# Changing a nanobody against a VapC family toxin

The target is a VapC family toxin from a type II toxin-antitoxin system of an unclassified Bifidobacterium.

Target sequence: MIILDTNVVSETFKEDPDSHVAQWLKKQQPSSLRLCSITVAELLYGLRLMPEGRKKRDLSILITRTLLKYNGRTLSFDAASANNYAAIASQRKRAGHNVSIFDTQIAGIAAANHCSIATRNTKDFEDSGLDIINPWEYEG

The site is mostly helical. It combines hydrophobic residues (V40, L44, L47, I61, L67, L68), positive charges (R48, K56, R57, R65) and polar S60 and T64, with loop residues N71 and T74 alongside.

Starting nanobody: QVQLVETGGGLVQPGGSLRLSCTASGFTVRSLILTWYRQAPGKQRELVAVILDALDVDNYTDSVRGRFTISRDNTKNMVYLQMNSLKPEDTAVYYCNVLLTNSWGQGTQVTVSS

Modelled complex:
Amino acid sequence: MIILDTNVVSETFKEDPDSHVAQWLKKQQPSSLRLCSITVAELLYGLRLMPEGRKKRDLSILITRTLLKYNGRTLSFDAASANNYAAIASQRKRAGHNVSIFDTQIAGIAAANHCSIATRNTKDFEDSGLDIINPWEYEG
Amino acid sequence: QVQLVETGGGLVQPGGSLRLSCTASGFTVRSLILTWYRQAPGKQRELVAVILDALDVDNYTDSVRGRFTISRDNTKNMVYLQMNSLKPEDTAVYYCNVLLTNSWGQGTQVTVSS
């Protein structure tokens, strides 16, 4: 099972998505893909910051269709995620990394659900103990 | 738990109007992302309209834009879909849904026929 980080999901909203990301997504079984509540929050927050207009309305439809596709497959930040968050955050801090709250929450969810993470920014999850996939480096 | 009950469907002639209602129980519709979907026989369920909370971000698919209006009444805990200028292509079972949940009601049948 693979959690899609916000940058992977946002890539699918572009008029001209990166070809490696598009090819990687086509190779995946749809049922193996997950969102998490942190990605949903980031997408909706970004949408709410947009000025009113056609672009905001079009993006709201794209986001809504994407979230519908993941009904029942969007993972929450729960008690098990919080326990894993604390373990990952402390390990990364002791290793000298900058600990981002949002990224570490995603990592906590992934660890609690035995998921890999697909992301452009693999350094953000370094020393997390998780399998990290960069779809931008996919060579089909 | 979360329950949504759709009402207001029926048989209507082309060019007519219907107002669908969705009654929520077990939760409040305030601050939730509420959607209407439809499913015609032999077709996949398709998004019709979305209302994001309070900031009046309501949106429609192109096939219904200008004809359908989604709205919410937080005091009655209800969601509405006003459908005007109905076409035979609008014939479907209509569902309301809270986004990210996997809870679906029975829907309400809308039939547009001459």

Numbering runs sequentially along each chain, without an antibody scheme. Every structure and outcome here was computed, and none was measured in an assay. Each candidate was made from the best design so far and compared with it. Headings give changes to the binder.

## I to L at position 33, L to I at position 55, N to G at position 59

Binder I33 touched target L44, while L55 had no stable partner. Binder N59 lay against target R57 and I61, hydrogen bonding to S60 and the R57 backbone. Predicted binding was weaker, and no reliable pose emerged. Glycine cannot make those side-chain bonds, which may have contributed.

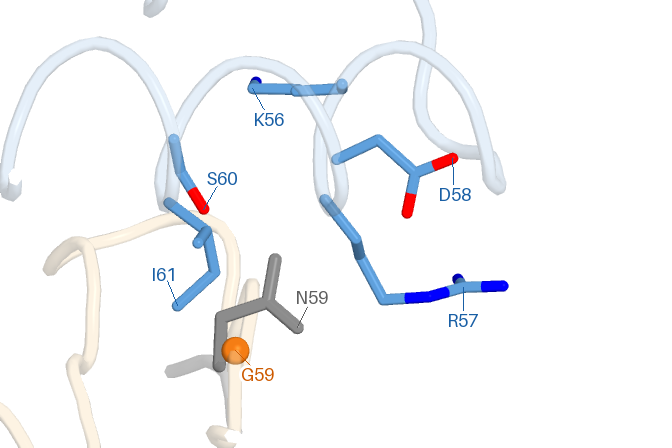
N to G at position 59 near target R57, S60 and I61, with the old side chain gray, the new orange and target residues blue. In every panel, a dashed line is a polar contact in that particular model; the description keeps to bonds found in a majority of the models.

## L to I at position 52, D to T at position 58, N to D at position 59

In CDR2, L52 touched target L47, D58 had no regular contact, and N59 still bonded to target R57 and S60. Predicted affinity rose, and all three changes were kept. The pose shifted: binder I52 met target S60 and T64, and D59 formed a salt bridge with target R65. Binder T58 stayed free. The charge pairing plausibly helped, although the shift also brought the binder's own R65 near the target's.

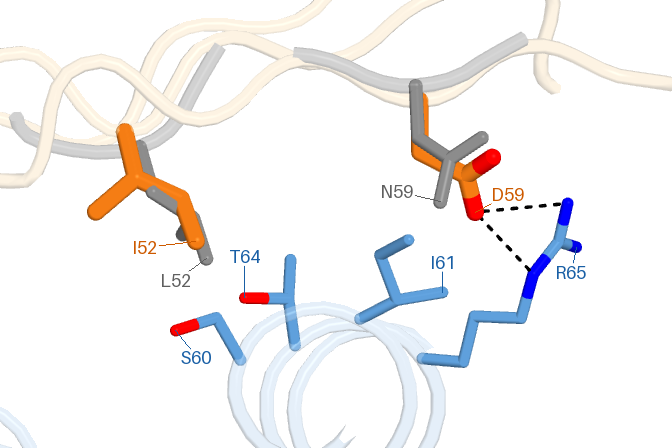
N to D at position 59 and L to I at position 52 near target S60, T64 and R65, with the old binder laid onto the new pose.

## L to I at position 55

Binder L55 now rested on target K56. The change was predicted to be tolerated, without gain, so leucine stayed. Isoleucine made the same contact, suggesting that either shape suits lysine's hydrocarbon stem.

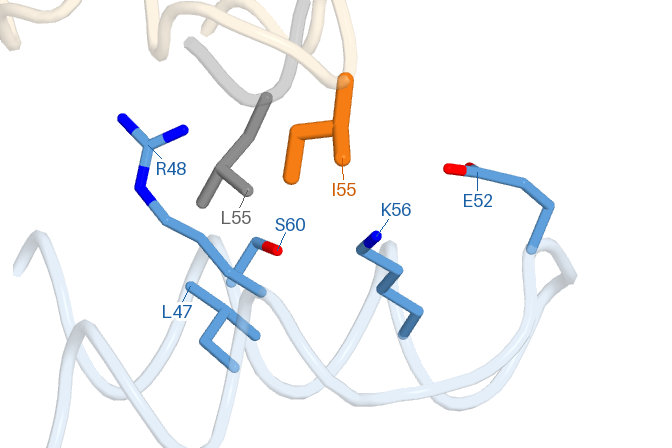
L to I at position 55 near target L47 and K56.

## D to N at position 59, L to V at position 99, L to F at position 100

Binder D59 paired with target R65. In CDR3, L99 touched target L67 and L68, and L100 touched V40, N71 and T74. This candidate was far less likely to bind, by the model, and had no dependable pose. Losing a charge and shortening a hydrophobic side chain were both possible causes.

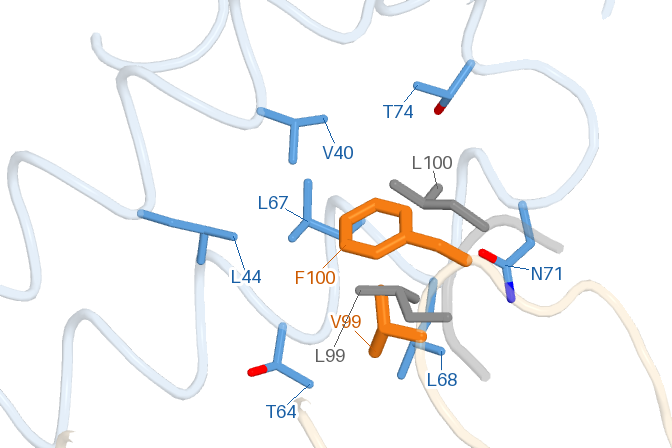
L to F at position 100 and L to V at position 99 near target V40, L67, L68 and N71.

## T to M at position 35, D to E at position 59

Binder T35 grazed target L68, and D59 held its salt bridge. Predicted affinity fell. Yet binder M35 packed against target L68, and E59 kept the bridge while touching I61, so the contacts did not explain the loss.

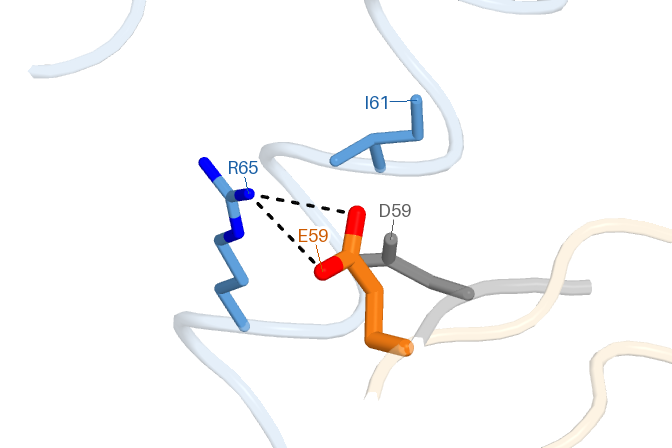
D to E at position 59 near target I61 and R65.

## A to V at position 54, V to F at position 57, L to P at position 100

Binder A54 had no lasting contact, V57 touched target I61, and L100 lay against V40, N71 and T74. The combination was predicted to be damaging, and its pose was uncertain. Proline may have distorted CDR3, or phenylalanine may have crowded target I61.

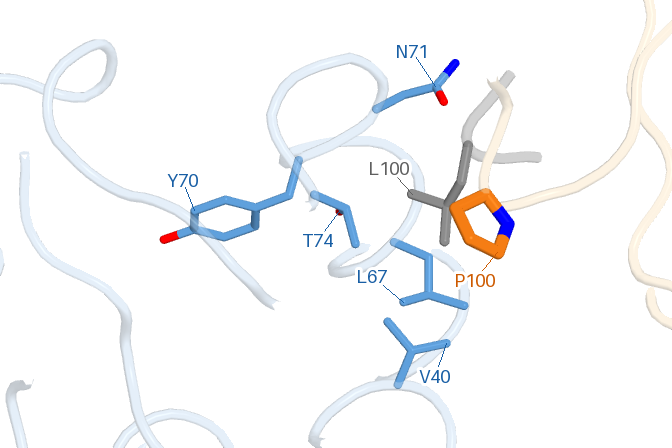
L to P at position 100 near target V40, N71 and T74.

## V to I at position 57

Binder V57 leaned on target I61. The candidate was expected to be a stronger binder and became the best design so far. Isoleucine kept that contact and also reached target R57, so one extra carbon probably improved the packing.

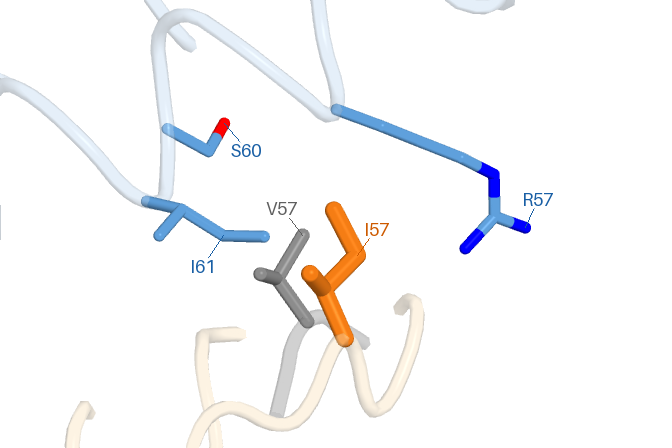
V to I at position 57 near target R57 and I61.

## L to F at position 100, T to Y at position 101

Binder L100 touched target V40, L67, N71 and T74, while T101 brushed N71. The pair was predicted to be advantageous and was carried forward. Binder F100 kept all four partners, Y101 had no steady one, and L99 gained target N71. The ring may have filled this patch better, though neither change was tested alone.

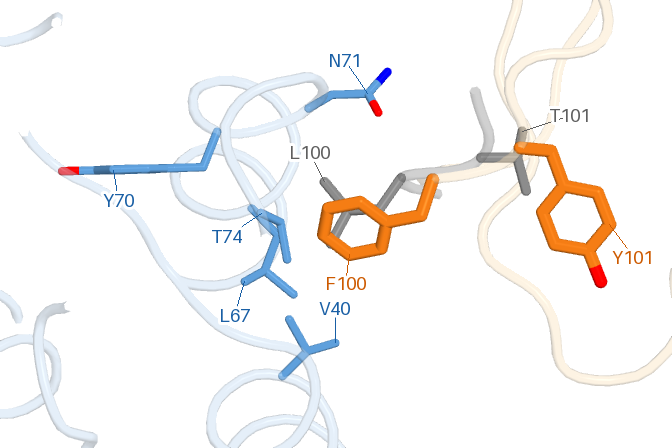
L to F at position 100 and T to Y at position 101 near target V40, L67, N71 and T74.

## I to V at position 33, A to E at position 54

Binder I33 sat against target T64, and A54 only skimmed R48. Predicted binding was about the same, and neither change was kept. Binder E54 formed a salt bridge with target R48, but V33 nearly lost T64. A gain and a loss may have cancelled.

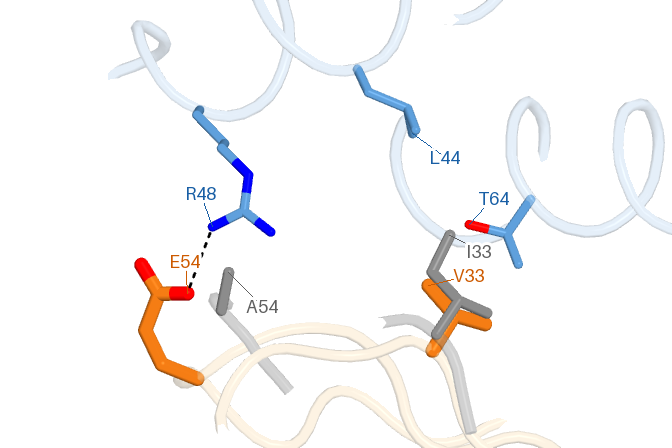
I to V at position 33 and A to E at position 54 near target R48 and T64.

## A to D at position 54, L to I at position 55, D to N at position 59

Binder A54 grazed target R48, L55 touched K56, and D59 touched I61 while pairing with R65. Predicted binding was weaker. In a shifted pose, binder D54 paired with target R48, I55 added a backbone hydrogen bond to R57, and N59 bonded to T64 and the I61 backbone. These gains apparently did not offset the losses, which included the bridge to target R65.

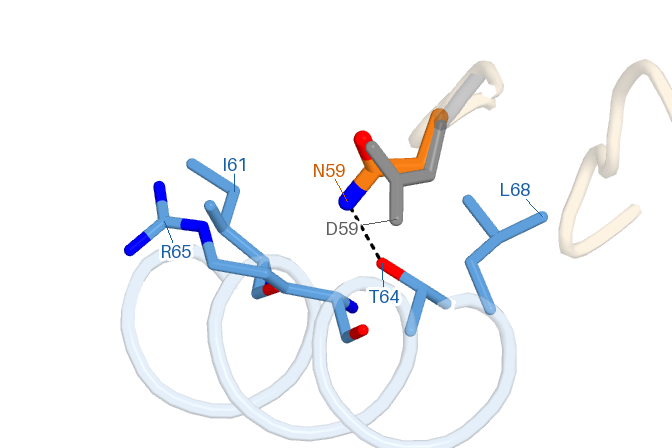
D to N at position 59 near target I61, T64 and R65, with the old binder laid onto the new pose.

## T to D at position 35, D to S at position 59

Binder T35 was just within reach of target L68, and D59 engaged I61 and R65. Predicted affinity fell sharply, leaving no trustworthy pose. Placing a charge beside leucine and removing one beside arginine could each have been costly.

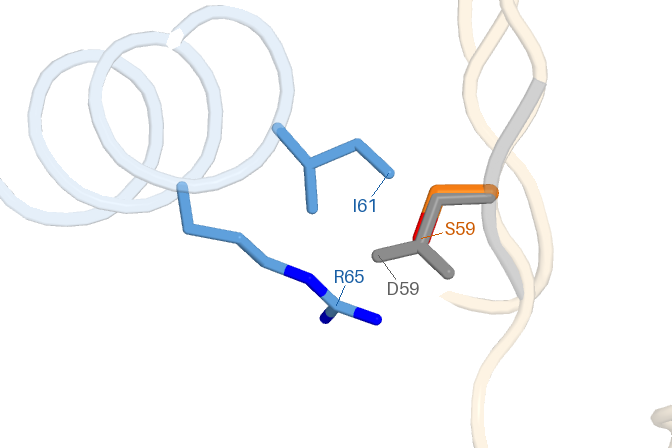
D to S at position 59 near target I61 and R65, with the candidate laid onto the earlier design's pose.

## D to E at position 59

Binder D59 again started against target I61 and R65. This single change was predicted to be severely damaging. Glutamate kept the salt bridge but moved from I61 to target T64 and L68, and contacts at binder I33, Y60 and L99 were lost. Length therefore seemed to matter as well as charge.

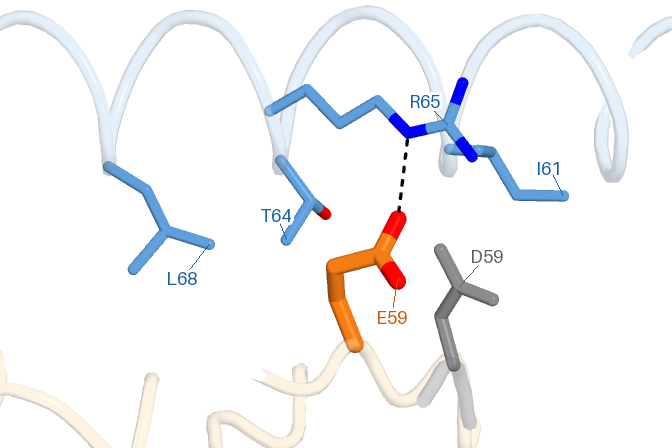
D to E at position 59 near target I61, T64, R65 and L68.

## I to Y at position 33, D to L at position 59, L to K at position 99

Binder I33 touched target T64, D59 met I61 and R65, and L99 covered L67, L68 and N71. The candidate was expected to be a much weaker binder and could not be placed with confidence. It lost an acid and put a charge by two leucines, but no single cause could be isolated.

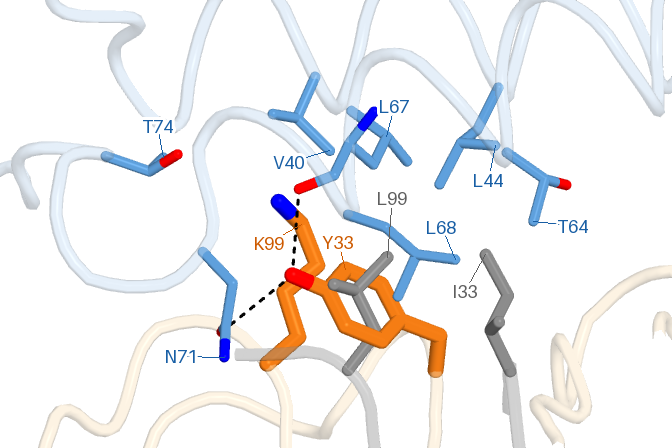
I to Y at position 33 and L to K at position 99 near target T64, L67 and L68.

## L to V at position 99

Binder L99 spanned target L67, L68 and N71. Predicted binding was far weaker. Valine retained only L68, and binder I33 lost target T64. The shorter side chain probably could not reach across the patch.

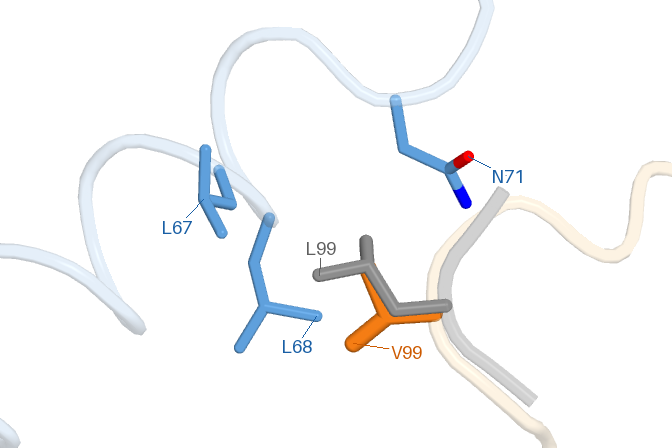
L to V at position 99 near target L67, L68 and N71.

## S to F at position 31, D to G at position 53, A to D at position 54

The backbone of binder S31 hydrogen bonded to target R48, D53 had no steady partner, and A54 brushed R48. This candidate was more likely to bind, by the model, and became the best design so far. Binder F31 kept the backbone bond, G53 stayed free, and D54 formed a salt bridge with target R48. The bridge may have helped, though it had appeared twice before without a net gain.

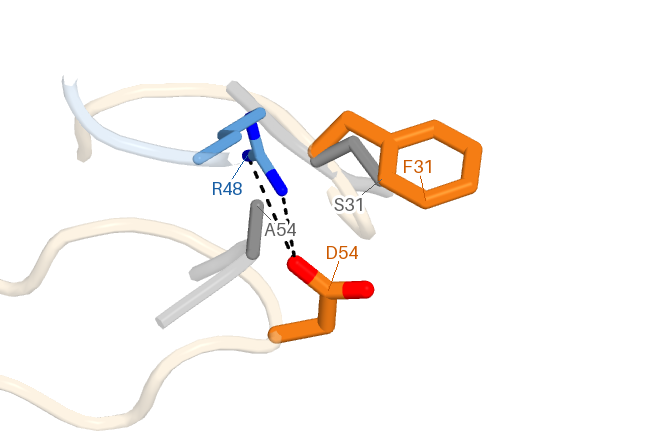
S to F at position 31 and A to D at position 54 near target R48.

## I to L at position 57, D to S at position 59, L to M at position 99

Binder I57 touched target R57 and S60, D59 engaged I61 and R65, and L99 spanned L67, L68 and N71. Predicted affinity fell. Binder L57 added target K56, but S59 lost the salt bridge and M99 lost N71. The missing bridge was a plausible cause.

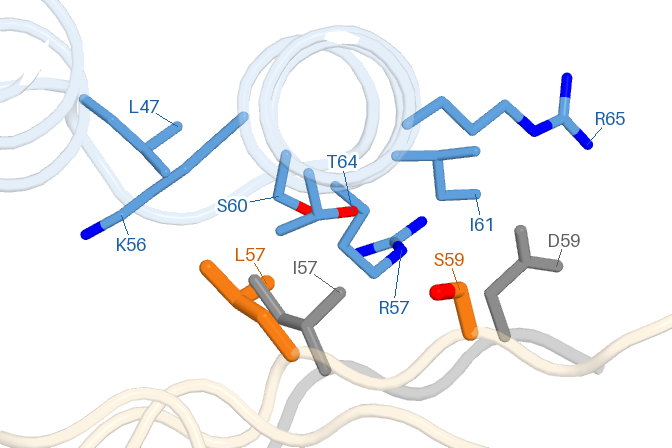
I to L at position 57 and D to S at position 59 near target K56, R57, I61 and R65.

## L to Y at position 99

Binder L99 still lay across target L67, L68 and N71. Tyrosine was predicted to be tolerated, with no advantage, and was not adopted. It added target V40, while binder F100 lost V40 and T74. The two rings seemed to compete for one surface.

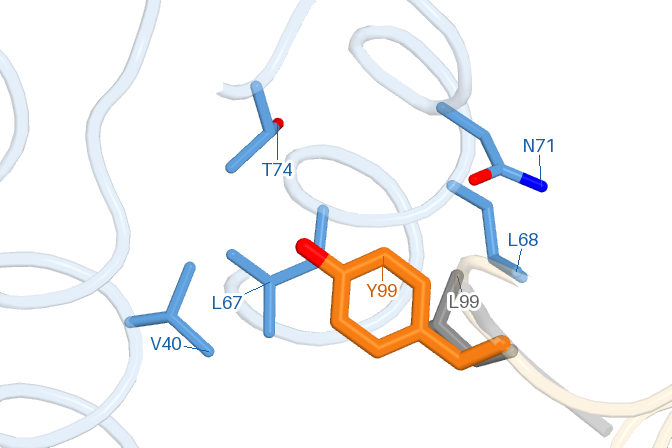
L to Y at position 99 near target V40, L67, L68 and N71.

## L to N at position 32, D to G at position 56

Neither binder L32 nor D56 contacted the target consistently. Predicted binding was stronger, and both changes were kept. The new residues also lacked steady partners, and only small rearrangements appeared elsewhere, so the contacts left this gain unexplained.

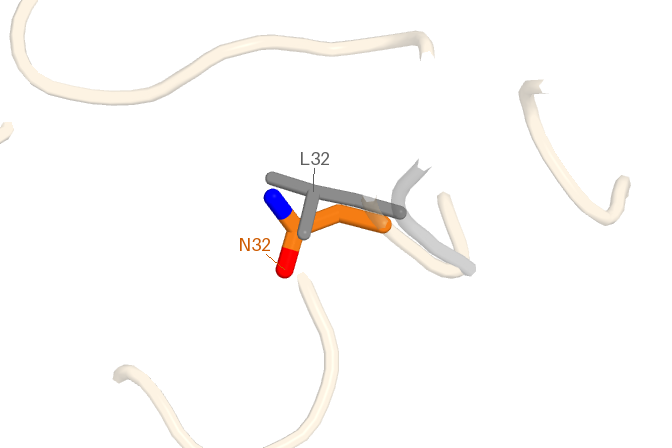
L to N at position 32, with no target residue close enough to be drawn.

## The resulting design and what the predictions favor

That last candidate was the best overall, with a confidently modelled interface and far stronger predicted binding than the start.

Final nanobody: QVQLVETGGGLVQPGGSLRLSCTASGFTVRFNILTWYRQAPGKQRELVAVIIGDLGITDYTDSVRGRFTISRDNTKNMVYLQMNSLKPEDTAVYYCNVLFYNSWGQGTQVTVSS

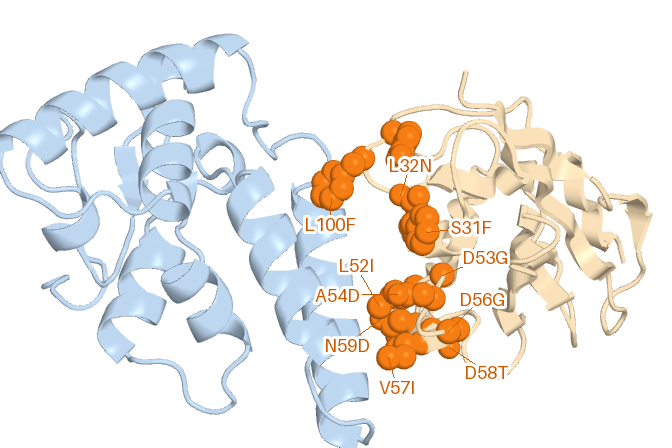
The whole final complex, with the target pale blue, the binder pale orange and side chains that differ from the start as orange spheres.

The predictions favored a hydrophobic CDR3 over target V40, L67 and L68, with leucine or tyrosine at binder position 99 and phenylalanine at 100, the latter adopted together with Y101. In CDR2 they favored isoleucine over valine at 57 and accepted leucine or isoleucine at 55. Binder I33, L47, V50 and I52 supplied further packing on target L44, T64 and L68.

They also favored acids facing the target's arginines: aspartate at binder position 59 for R65 and, less certainly, at 54 for R48. The clearest changes to avoid, by the model, were shortening position 99 to valine and lengthening position 59 to glutamate. Every candidate that replaced D59 was predicted to bind more weakly.